# A nanobody against a helix-turn-helix protein: Asp57, Lys19 and the Lys74–Glu78 helix

The target is a helix-turn-helix domain-containing protein from Eubacteriales.

Target: MYYDAIETGRRIQKLRKGKGLTQEQLASLLKVTDRHIRSVESGERNASIDLLVSLSDIFNVSLDYLILGKQTRKQMKEEIHAMLENLSAMVERL
Starting nanobody: EVQLQESGGGLVQAGGSLRLSCAASGSNVPIVNMGWYRQAPGKQREVVAVITRTGREKYVDSVKGRFTISRDNAKNTVYLQMNSLKPEDTAVYYCNVDLSNVYGQQEWGKGTLVTVSS

Nothing here was measured in a lab: the structures are computed, and each effect was called from a structure prediction model's own score for the interface.

## The three CDRs

Trial 1 combines Asn33→Lys in CDR1, Arg53→Leu in CDR2 and Asn96→Trp in CDR3, counting residues sequentially along the chain. The starting nanobody has no reliable modelled pose, so the old residues have no contacts to describe. The trio is predicted to impair binding, and the start is kept. The variant has no trustworthy pose either, so the contacts cannot explain the drop.

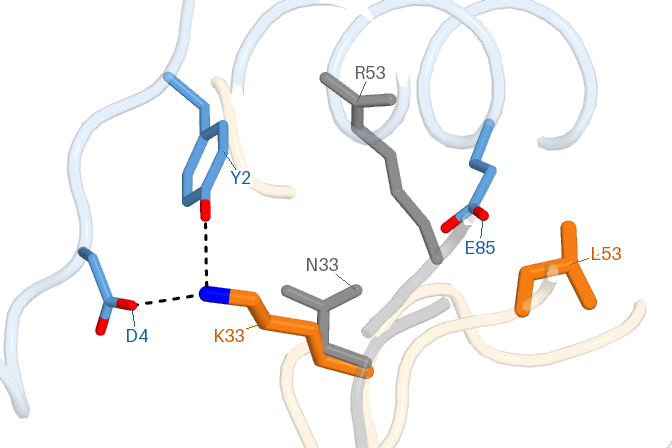
Close-up of Arg53→Leu and Asn33→Lys, with old side chains gray, new ones orange and target residues Tyr2, Asp4 and Glu85 blue; the old binder is laid onto the new pose. These views use one predicted model apiece and draw its polar contacts as dashes; a bond that most other predictions lack is treated as absent in the text.

Trial 2 makes Lys58→Tyr in CDR2 + Tyr103→Pro in CDR3, again with no dependable earlier contacts. Predicted affinity increases by a large margin, and both substitutions carry forward. The model now shows a defined interface: Tyr58 lies against the target's Leu30, Asp57 and Ile58 and hydrogen-bonds to Asp57, while Pro103 rests on Leu15. A side chain both aromatic and polar probably suits oily residues beside an acid, though the pair was not separated.

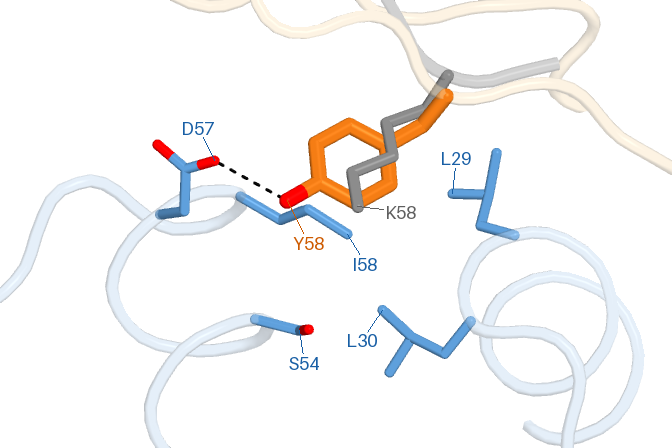
Close-up of Lys58→Tyr with target residues Leu29, Leu30, Ser54, Asp57 and Ile58.

Trial 3 tests Val32→Tyr in CDR1 + Ser100→Asp in CDR3. Val32 sits against the target's Asn60; Ser100 only grazes Asn60 and Glu78. The result is computed to be about level, so neither substitution is kept. Tyr32 still covers Asn60, and Asp100 gains a salt bridge with Lys74 and a backbone hydrogen bond to Asn60, but the binder's Val102 loses Glu79. Perhaps the gain and the loss offset each other.

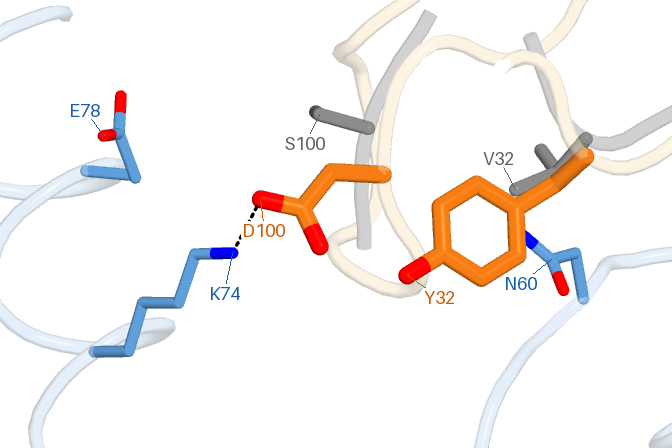
Close-up of Ser100→Asp and Val32→Tyr with target residues Asn60, Lys74 and Glu78.

## CDR3 near Lys19 and Leu15

Trial 4 joins Tyr59→Gln in CDR2 with Asp98→Ile and Pro103→Leu in CDR3. Tyr59 lightly touches the target's Ser28 and Leu29, Asp98 forms a salt bridge with Lys19, and Pro103 covers Leu15. This variant is expected to be a far weaker binder and is dropped. Its pose is no longer reliable. An oily isoleucine facing a charged lysine may contribute, but the three changes cannot be told apart.

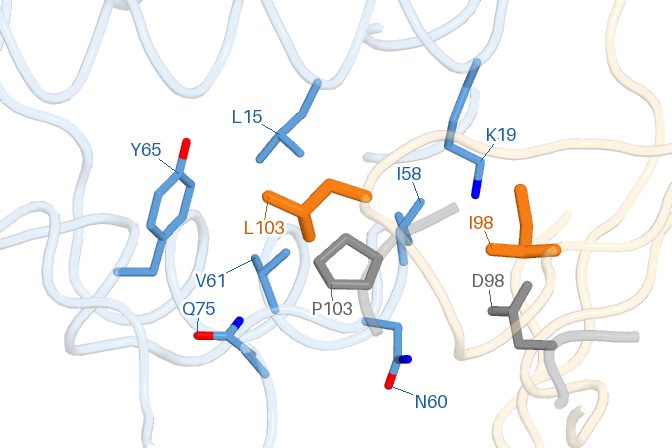
Close-up of Pro103→Leu and Asp98→Ile with target residues including Leu15, Lys19, Asn60 and Gln75.

Trial 5 stays in CDR3 with Asp98→Phe + Asn101→Thr + Pro103→Ala. Besides the Lys19 salt bridge and the Leu15 contact, it alters Asn101, which hydrogen-bonds to the target's Asn60 and lies on Gln75. The combination is computed to be strongly unfavorable, so the best design so far stands. The defined pose disappears again. Another oily group opposite Lys19 is a plausible factor, not a proven one.

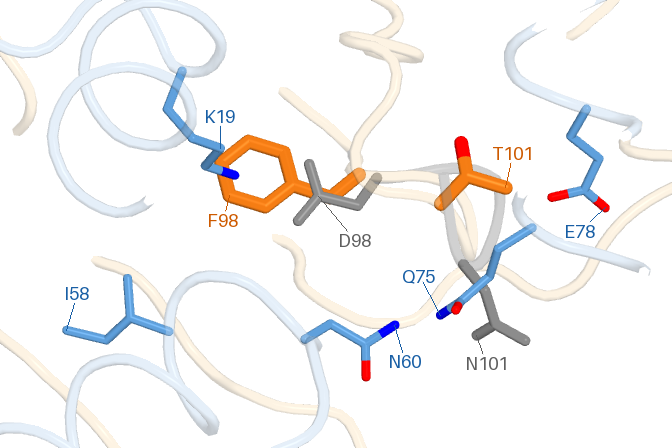
Close-up of Asn101→Thr and Asp98→Phe, laid onto the earlier design's pose, with target residues Lys19, Ile58, Asn60, Gln75 and Glu78.

Trial 6 pairs Asp98→Glu with Gln106→Tyr, both in CDR3. Asp98 holds its salt bridge with Lys19, and Gln106 hydrogen-bonds to the backbone of the target's Gly18. The modelled interaction gets weaker, and the pair is not adopted. Glu98 merely brushes Lys19 and its neighbors; Tyr106 covers Gly18 and Lys19 and hydrogen-bonds to Lys19. Val102 leaves Glu78 and Glu79, and Pro103 leaves Leu15, so the larger side chains may disturb the loop.

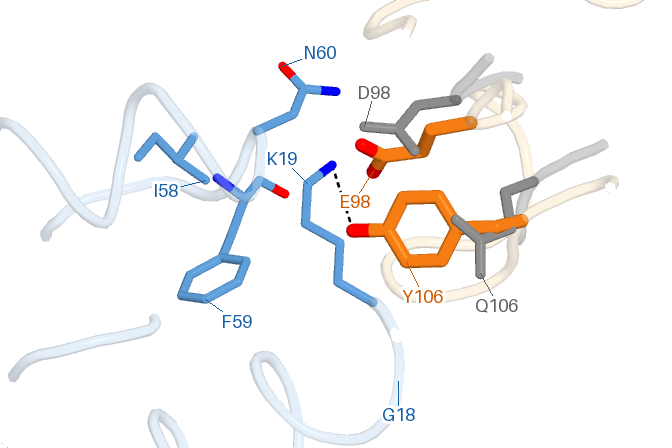
Close-up of Asp98→Glu and Gln106→Tyr with target residues Gly18, Lys19, Ile58, Phe59 and Asn60.

## CDR2 at Asp57 and CDR3 toward Glu78

Trial 7 brings together Asn33→Ile in CDR1, Tyr58→Gln in CDR2 and Ser100→Ala in CDR3. Asn33 hydrogen-bonds to the backbone of the target's Asp57 and Ile58, Tyr58 covers Leu30 and Ile58 while bonding to Asp57, and Ser100 has only slight contact. Predicted affinity decreases sharply, and all three are discarded. No reliable pose remains. Isoleucine cannot replace asparagine's hydrogen bonds and glutamine lacks an aromatic ring, so either loss could matter.

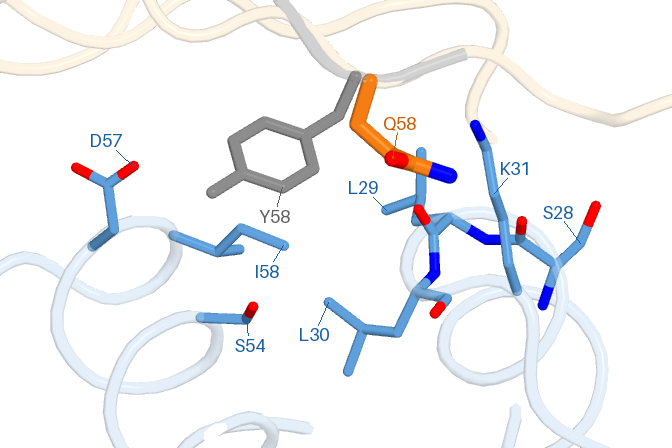
Close-up of Tyr58→Gln, laid onto the earlier design's pose, with target residues including Leu30, Lys31, Asp57 and Ile58.

Trial 8 consists of Thr54→Arg in CDR2 plus Val102→Asn and Gly104→Trp in CDR3. Thr54 and Gly104 make marginal contact with the target's Asp57 and Gly18 respectively; Val102 lies on Glu78 and Glu79. The set is predicted to improve binding, and all three substitutions carry forward. Trp104 now covers Lys14 and Leu15, Asn102 keeps Glu78, and Arg54 still has only slight contact with Asp57. The binder's Lys64 also settles against Lys31. The broad aromatic surface of tryptophan is a likely contributor.

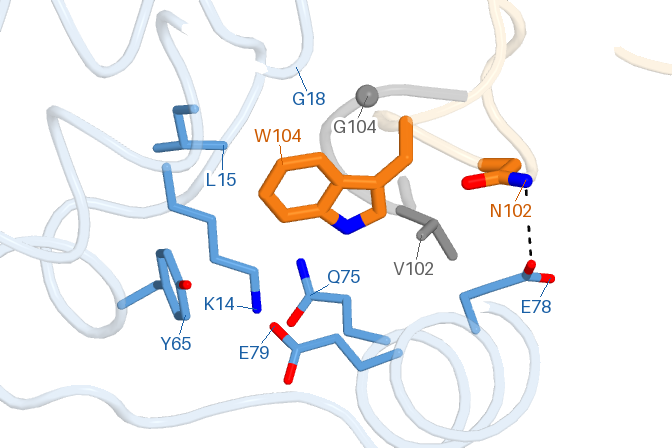
Close-up of Val102→Asn and Gly104→Trp with target residues including Lys14, Leu15, Gly18, Glu78 and Glu79.

Trial 9 tries Arg53→Ser in CDR2 + Gln105→Asn in CDR3. Arg53 lightly meets the target's Asn60, and Gln105 has no lasting contact. Binding is predicted to be essentially unchanged, and the pair is not kept. Neither new residue holds a steady contact, which fits positions that contributed little beforehand.

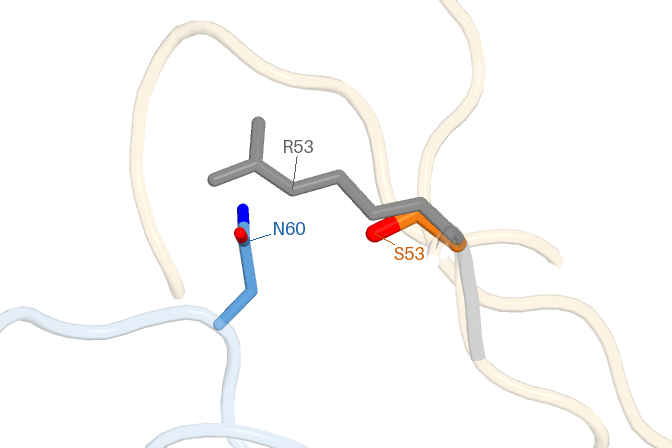
Close-up of Arg53→Ser with target residue Asn60.

Trial 10 applies Arg54→Lys in CDR2 with Asp98→Glu and Asn102→Phe in CDR3. Arg54 grazes the target's Asp57, Asp98 pairs with Lys19, and Asn102 sits on Glu78. The outcome is computed to be unfavorable, so the best design so far remains. Lys54 and Glu98 keep their predecessors' contacts, and Phe102 gains Val61, Tyr65 and Gln75 plus backbone hydrogen bonds to Glu78 and Glu79. Asn33, however, loses its bond to the backbone of Asp57. The contacts do not clearly explain the decline.

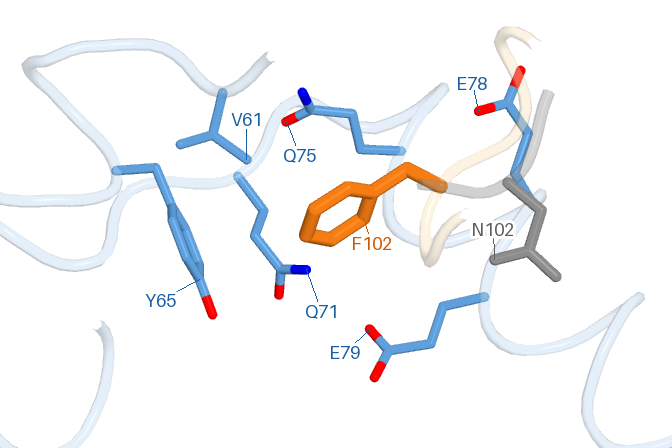
Close-up of Asn102→Phe, the old binder laid onto the new pose, with target residues including Val61, Tyr65, Gln75 and Glu78.

Trial 11 changes three CDR2 residues: Arg56→Tyr + Tyr58→Phe + Tyr59→Phe. Arg56 is marginal near the target's Val53 and Asp57, Tyr58 has its contacts with Leu30, Ile58 and Asp57, and Tyr59 makes a backbone hydrogen bond to Lys31. The variant is expected to be a much weaker binder and is rejected. Phe58 still covers Ile58 and reaches Leu29, but the hydrogen bond to Asp57 is gone, as is Tyr59's to Lys31. Nearby, Val60 and Asp61 lose contacts too. Phenylalanine has no hydroxyl, which probably hurts beside an acid.

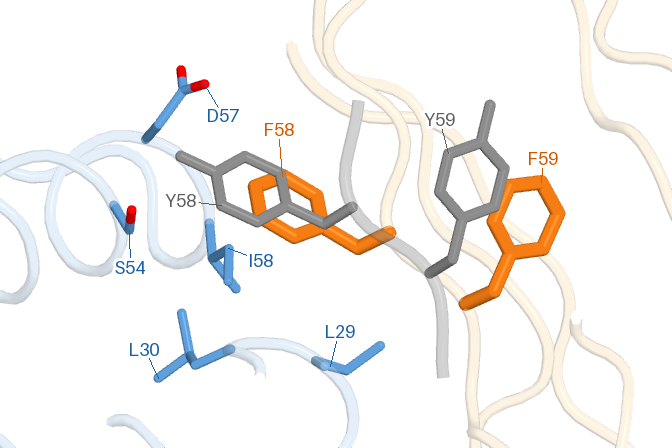
Close-up of Tyr58→Phe and Tyr59→Phe with target residues Leu29, Leu30, Ser54, Asp57 and Ile58.

Trial 12 also stays in CDR2, with Thr52→Ser, Arg53→Ile and Tyr58→Leu. Thr52 lies on the target's Asp57 and hydrogen-bonds to it, as Tyr58 does; Arg53 grazes Asn60. The modelled interaction gets far weaker, and none of the three is kept. The pose is lost. Leucine is oily but cannot hydrogen-bond to Asp57, a plausible part of the cause.

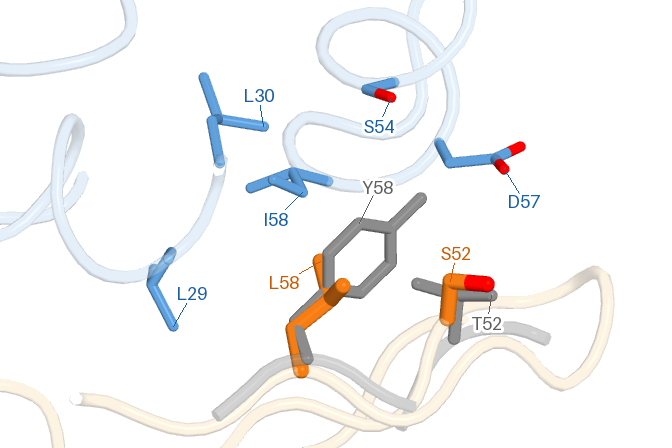
Close-up of Tyr58→Leu and Thr52→Ser with target residues Leu29, Leu30, Ser54, Asp57 and Ile58.

## CDR1 and CDR3 between Asn60 and Glu78

Trial 13 places Ser100→Gly, Asn101→Tyr and Gln105→Asn in CDR3. Ser100 and Gln105 have no steady contact at this stage, and Asn101 only skims the target's Glu78. Predicted affinity increases, and the trio joins the best design so far. Tyr101 spreads over Lys74, Gln75 and Glu78 with a backbone hydrogen bond to Glu78, and Gly100 makes one to Asn60. Asn105 stays idle, while Asn96 and Gln106 now hydrogen-bond to Lys19. Tyrosine's larger surface probably helps, though Gly100 may share the credit.

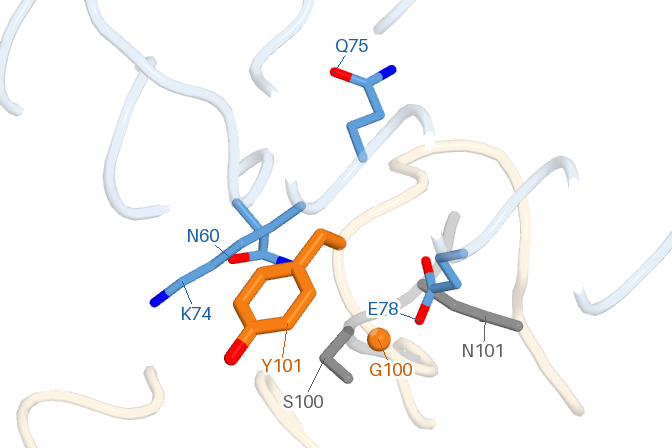
Close-up of Asn101→Tyr and Ser100→Gly, the old binder laid onto the new pose, with target residues Asn60, Lys74, Gln75 and Glu78.

Trial 14 turns to CDR1 with Asn28→Tyr + Asn33→Tyr. Asn28 has no steady contact, and Asn33 hydrogen-bonds to the backbone of the target's Asp57 and Ile58. The pair is predicted to impair binding and goes no further. Tyr28 reaches Ala82, and Tyr33 covers Lys19, Ile58 and Asn60 but bonds only to the backbone of Ile58. Val32, Asn96 and Tyr101 each lose a contact, perhaps because the added bulk crowds them.

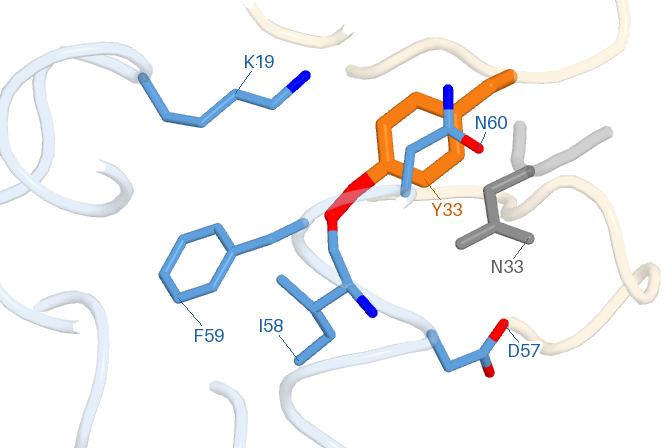
Close-up of Asn33→Tyr with target residues Lys19, Asp57, Ile58, Phe59 and Asn60.

Trial 15 combines Arg53→Asn in CDR2 with Tyr101→Arg in CDR3. Arg53 grazes the target's Asn60; Tyr101 covers Lys74, Gln75 and Glu78. No real change in binding is predicted, so the best design so far is retained. Asn53 has no steady contact and Arg101 only light ones, but Trp104 now leans on Glu78 and Glu79. That shift may compensate for the lost tyrosine surface.

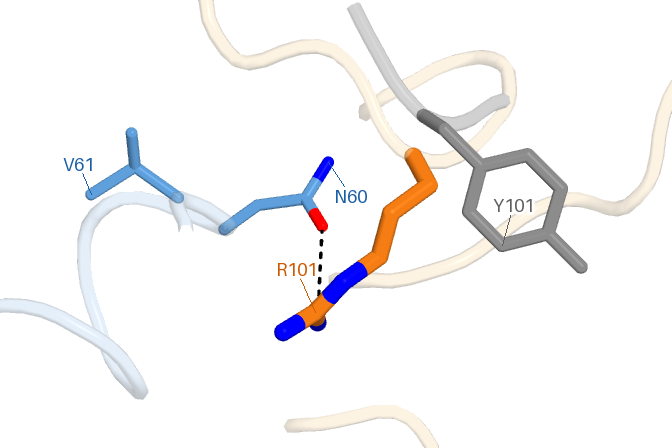
Close-up of Tyr101→Arg, the old binder laid onto the new pose, with target residues Asn60 and Val61.

Trial 16 spans the CDRs with Asn33→Ser, Tyr59→Trp and Asn102→Arg. Asn33 bonds to the backbone of the target's Asp57 and Ile58, while Tyr59 and Asn102 make backbone hydrogen bonds to Lys31 and Glu78. The variant is expected to be a weaker binder and is set aside. Both backbone bonds survive, and Arg102 adds a salt bridge with Glu79. Ser33, though, merely touches Asp57 and Ile58; its shorter side chain may be why.

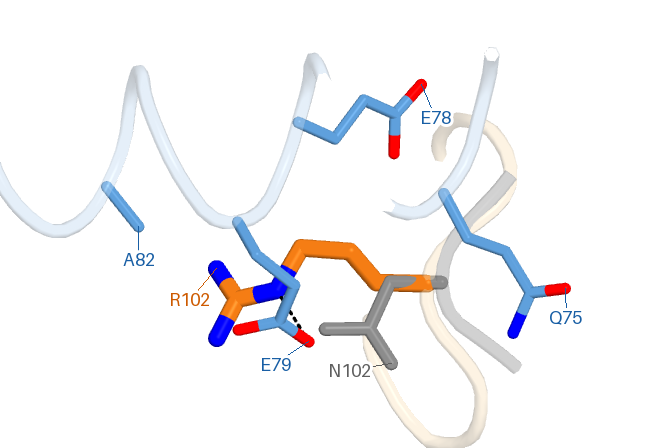
Close-up of Asn102→Arg with target residues Gln75, Glu78, Glu79 and Ala82.

## CDR2 and CDR3 together

Trial 17 makes Val50→Phe + Thr52→Ala in CDR2, and Leu99→Met in CDR3. Val50 and Leu99 have slight contact with the target's Leu29 and Glu78, and Thr52 hydrogen-bonds to Asp57. The result is computed to be unfavorable, and nothing is carried over. Phe50 lies against Lys19, Met99 grazes Asn60, and Ala52 still touches Asp57 but cannot hydrogen-bond through its side chain, a likely part of the cost.

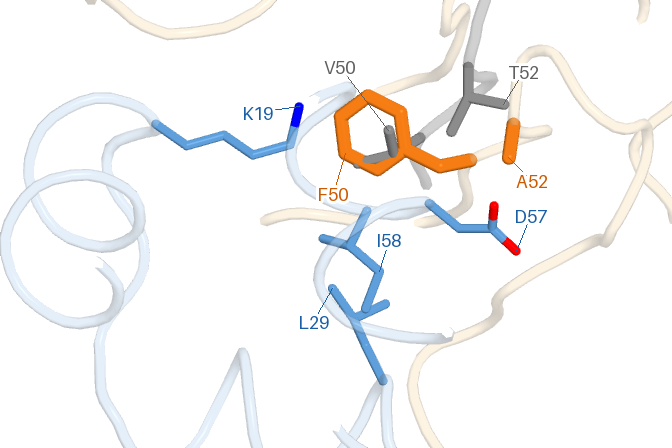
Close-up of Thr52→Ala and Val50→Phe with target residues Lys19, Leu29, Asp57 and Ile58.

Trial 18 introduces Asp98→Gly + Tyr101→Asp in CDR3. Asp98 has its salt bridge with the target's Lys19, and Tyr101 covers Lys74, Gln75 and Glu78. Together they are predicted to improve binding, and both are kept. Gly98 barely meets Lys19, but Asp101 forms a salt bridge with Lys74 and a backbone hydrogen bond to Gln75, and Arg53 now hydrogen-bonds to Asn60. An acid opposite Lys74 is a reasonable explanation, though the two changes were not separated.

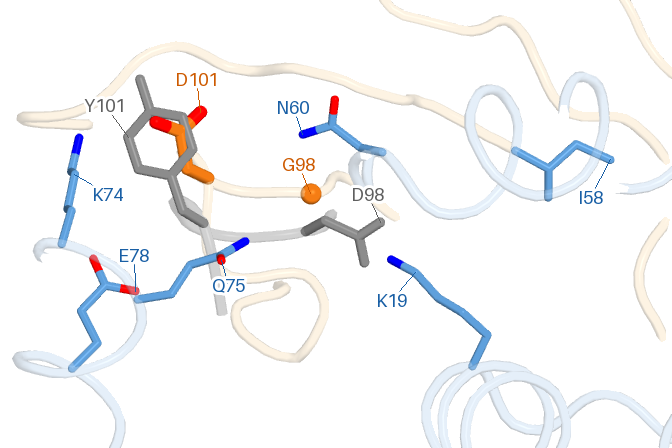
Close-up of Tyr101→Asp and Asp98→Gly with target residues including Lys19, Asn60, Lys74, Gln75 and Glu78.

The design from trial 18 is the overall best, with a far stronger predicted interface than the start.

Final nanobody: EVQLQESGGGLVQAGGSLRLSCAASGSNVPIVNMGWYRQAPGKQREVVAVITRRGREYYVDSVKGRFTISRDNAKNTVYLQMNSLKPEDTAVYYCNVGLGDNPWNQEWGKGTLVTVSS

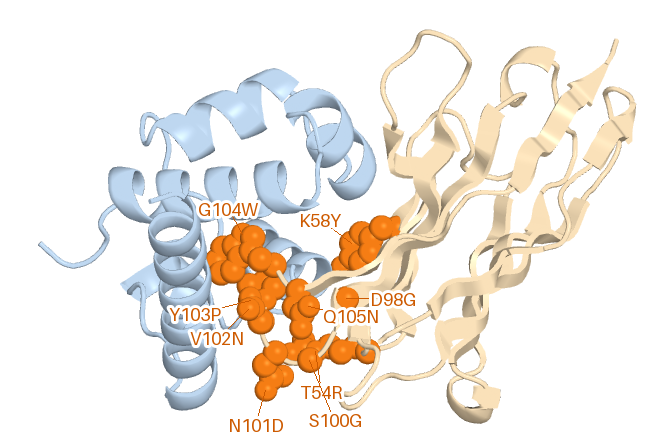
The whole final complex, target pale blue and binder pale orange, with side chains that differ from the start shown as orange spheres.

## What this target wants from a binder

The predictions favor a CDR2 anchored on the target's Asp57. Position 58 wants tyrosine, which is both aromatic and able to hydrogen-bond: phenylalanine, leucine and glutamine all appear in much weaker variants, though always with other changes. Thr52 and Asn33 seem best left alone, since each hydrogen-bonds here and every replacement came in a losing combination.

In CDR3, proline at 103 and tryptophan at 104 suit the surface around Leu15. Position 101 benefits from contact with the Lys74–Glu78 stretch, by a broad tyrosine or, in the final design, an acid facing Lys74. Position 98 is subtler: aspartate pairs with Lys19, yet glycine is accepted alongside Asp101. Oily residues there are best avoided, as both came with a lost pose.

Arg53 tolerates serine or asparagine, and position 105 appears to matter little. Extra contacts alone are a poor guide: Phe102 and Arg102 both gained them in variants predicted to bind less well.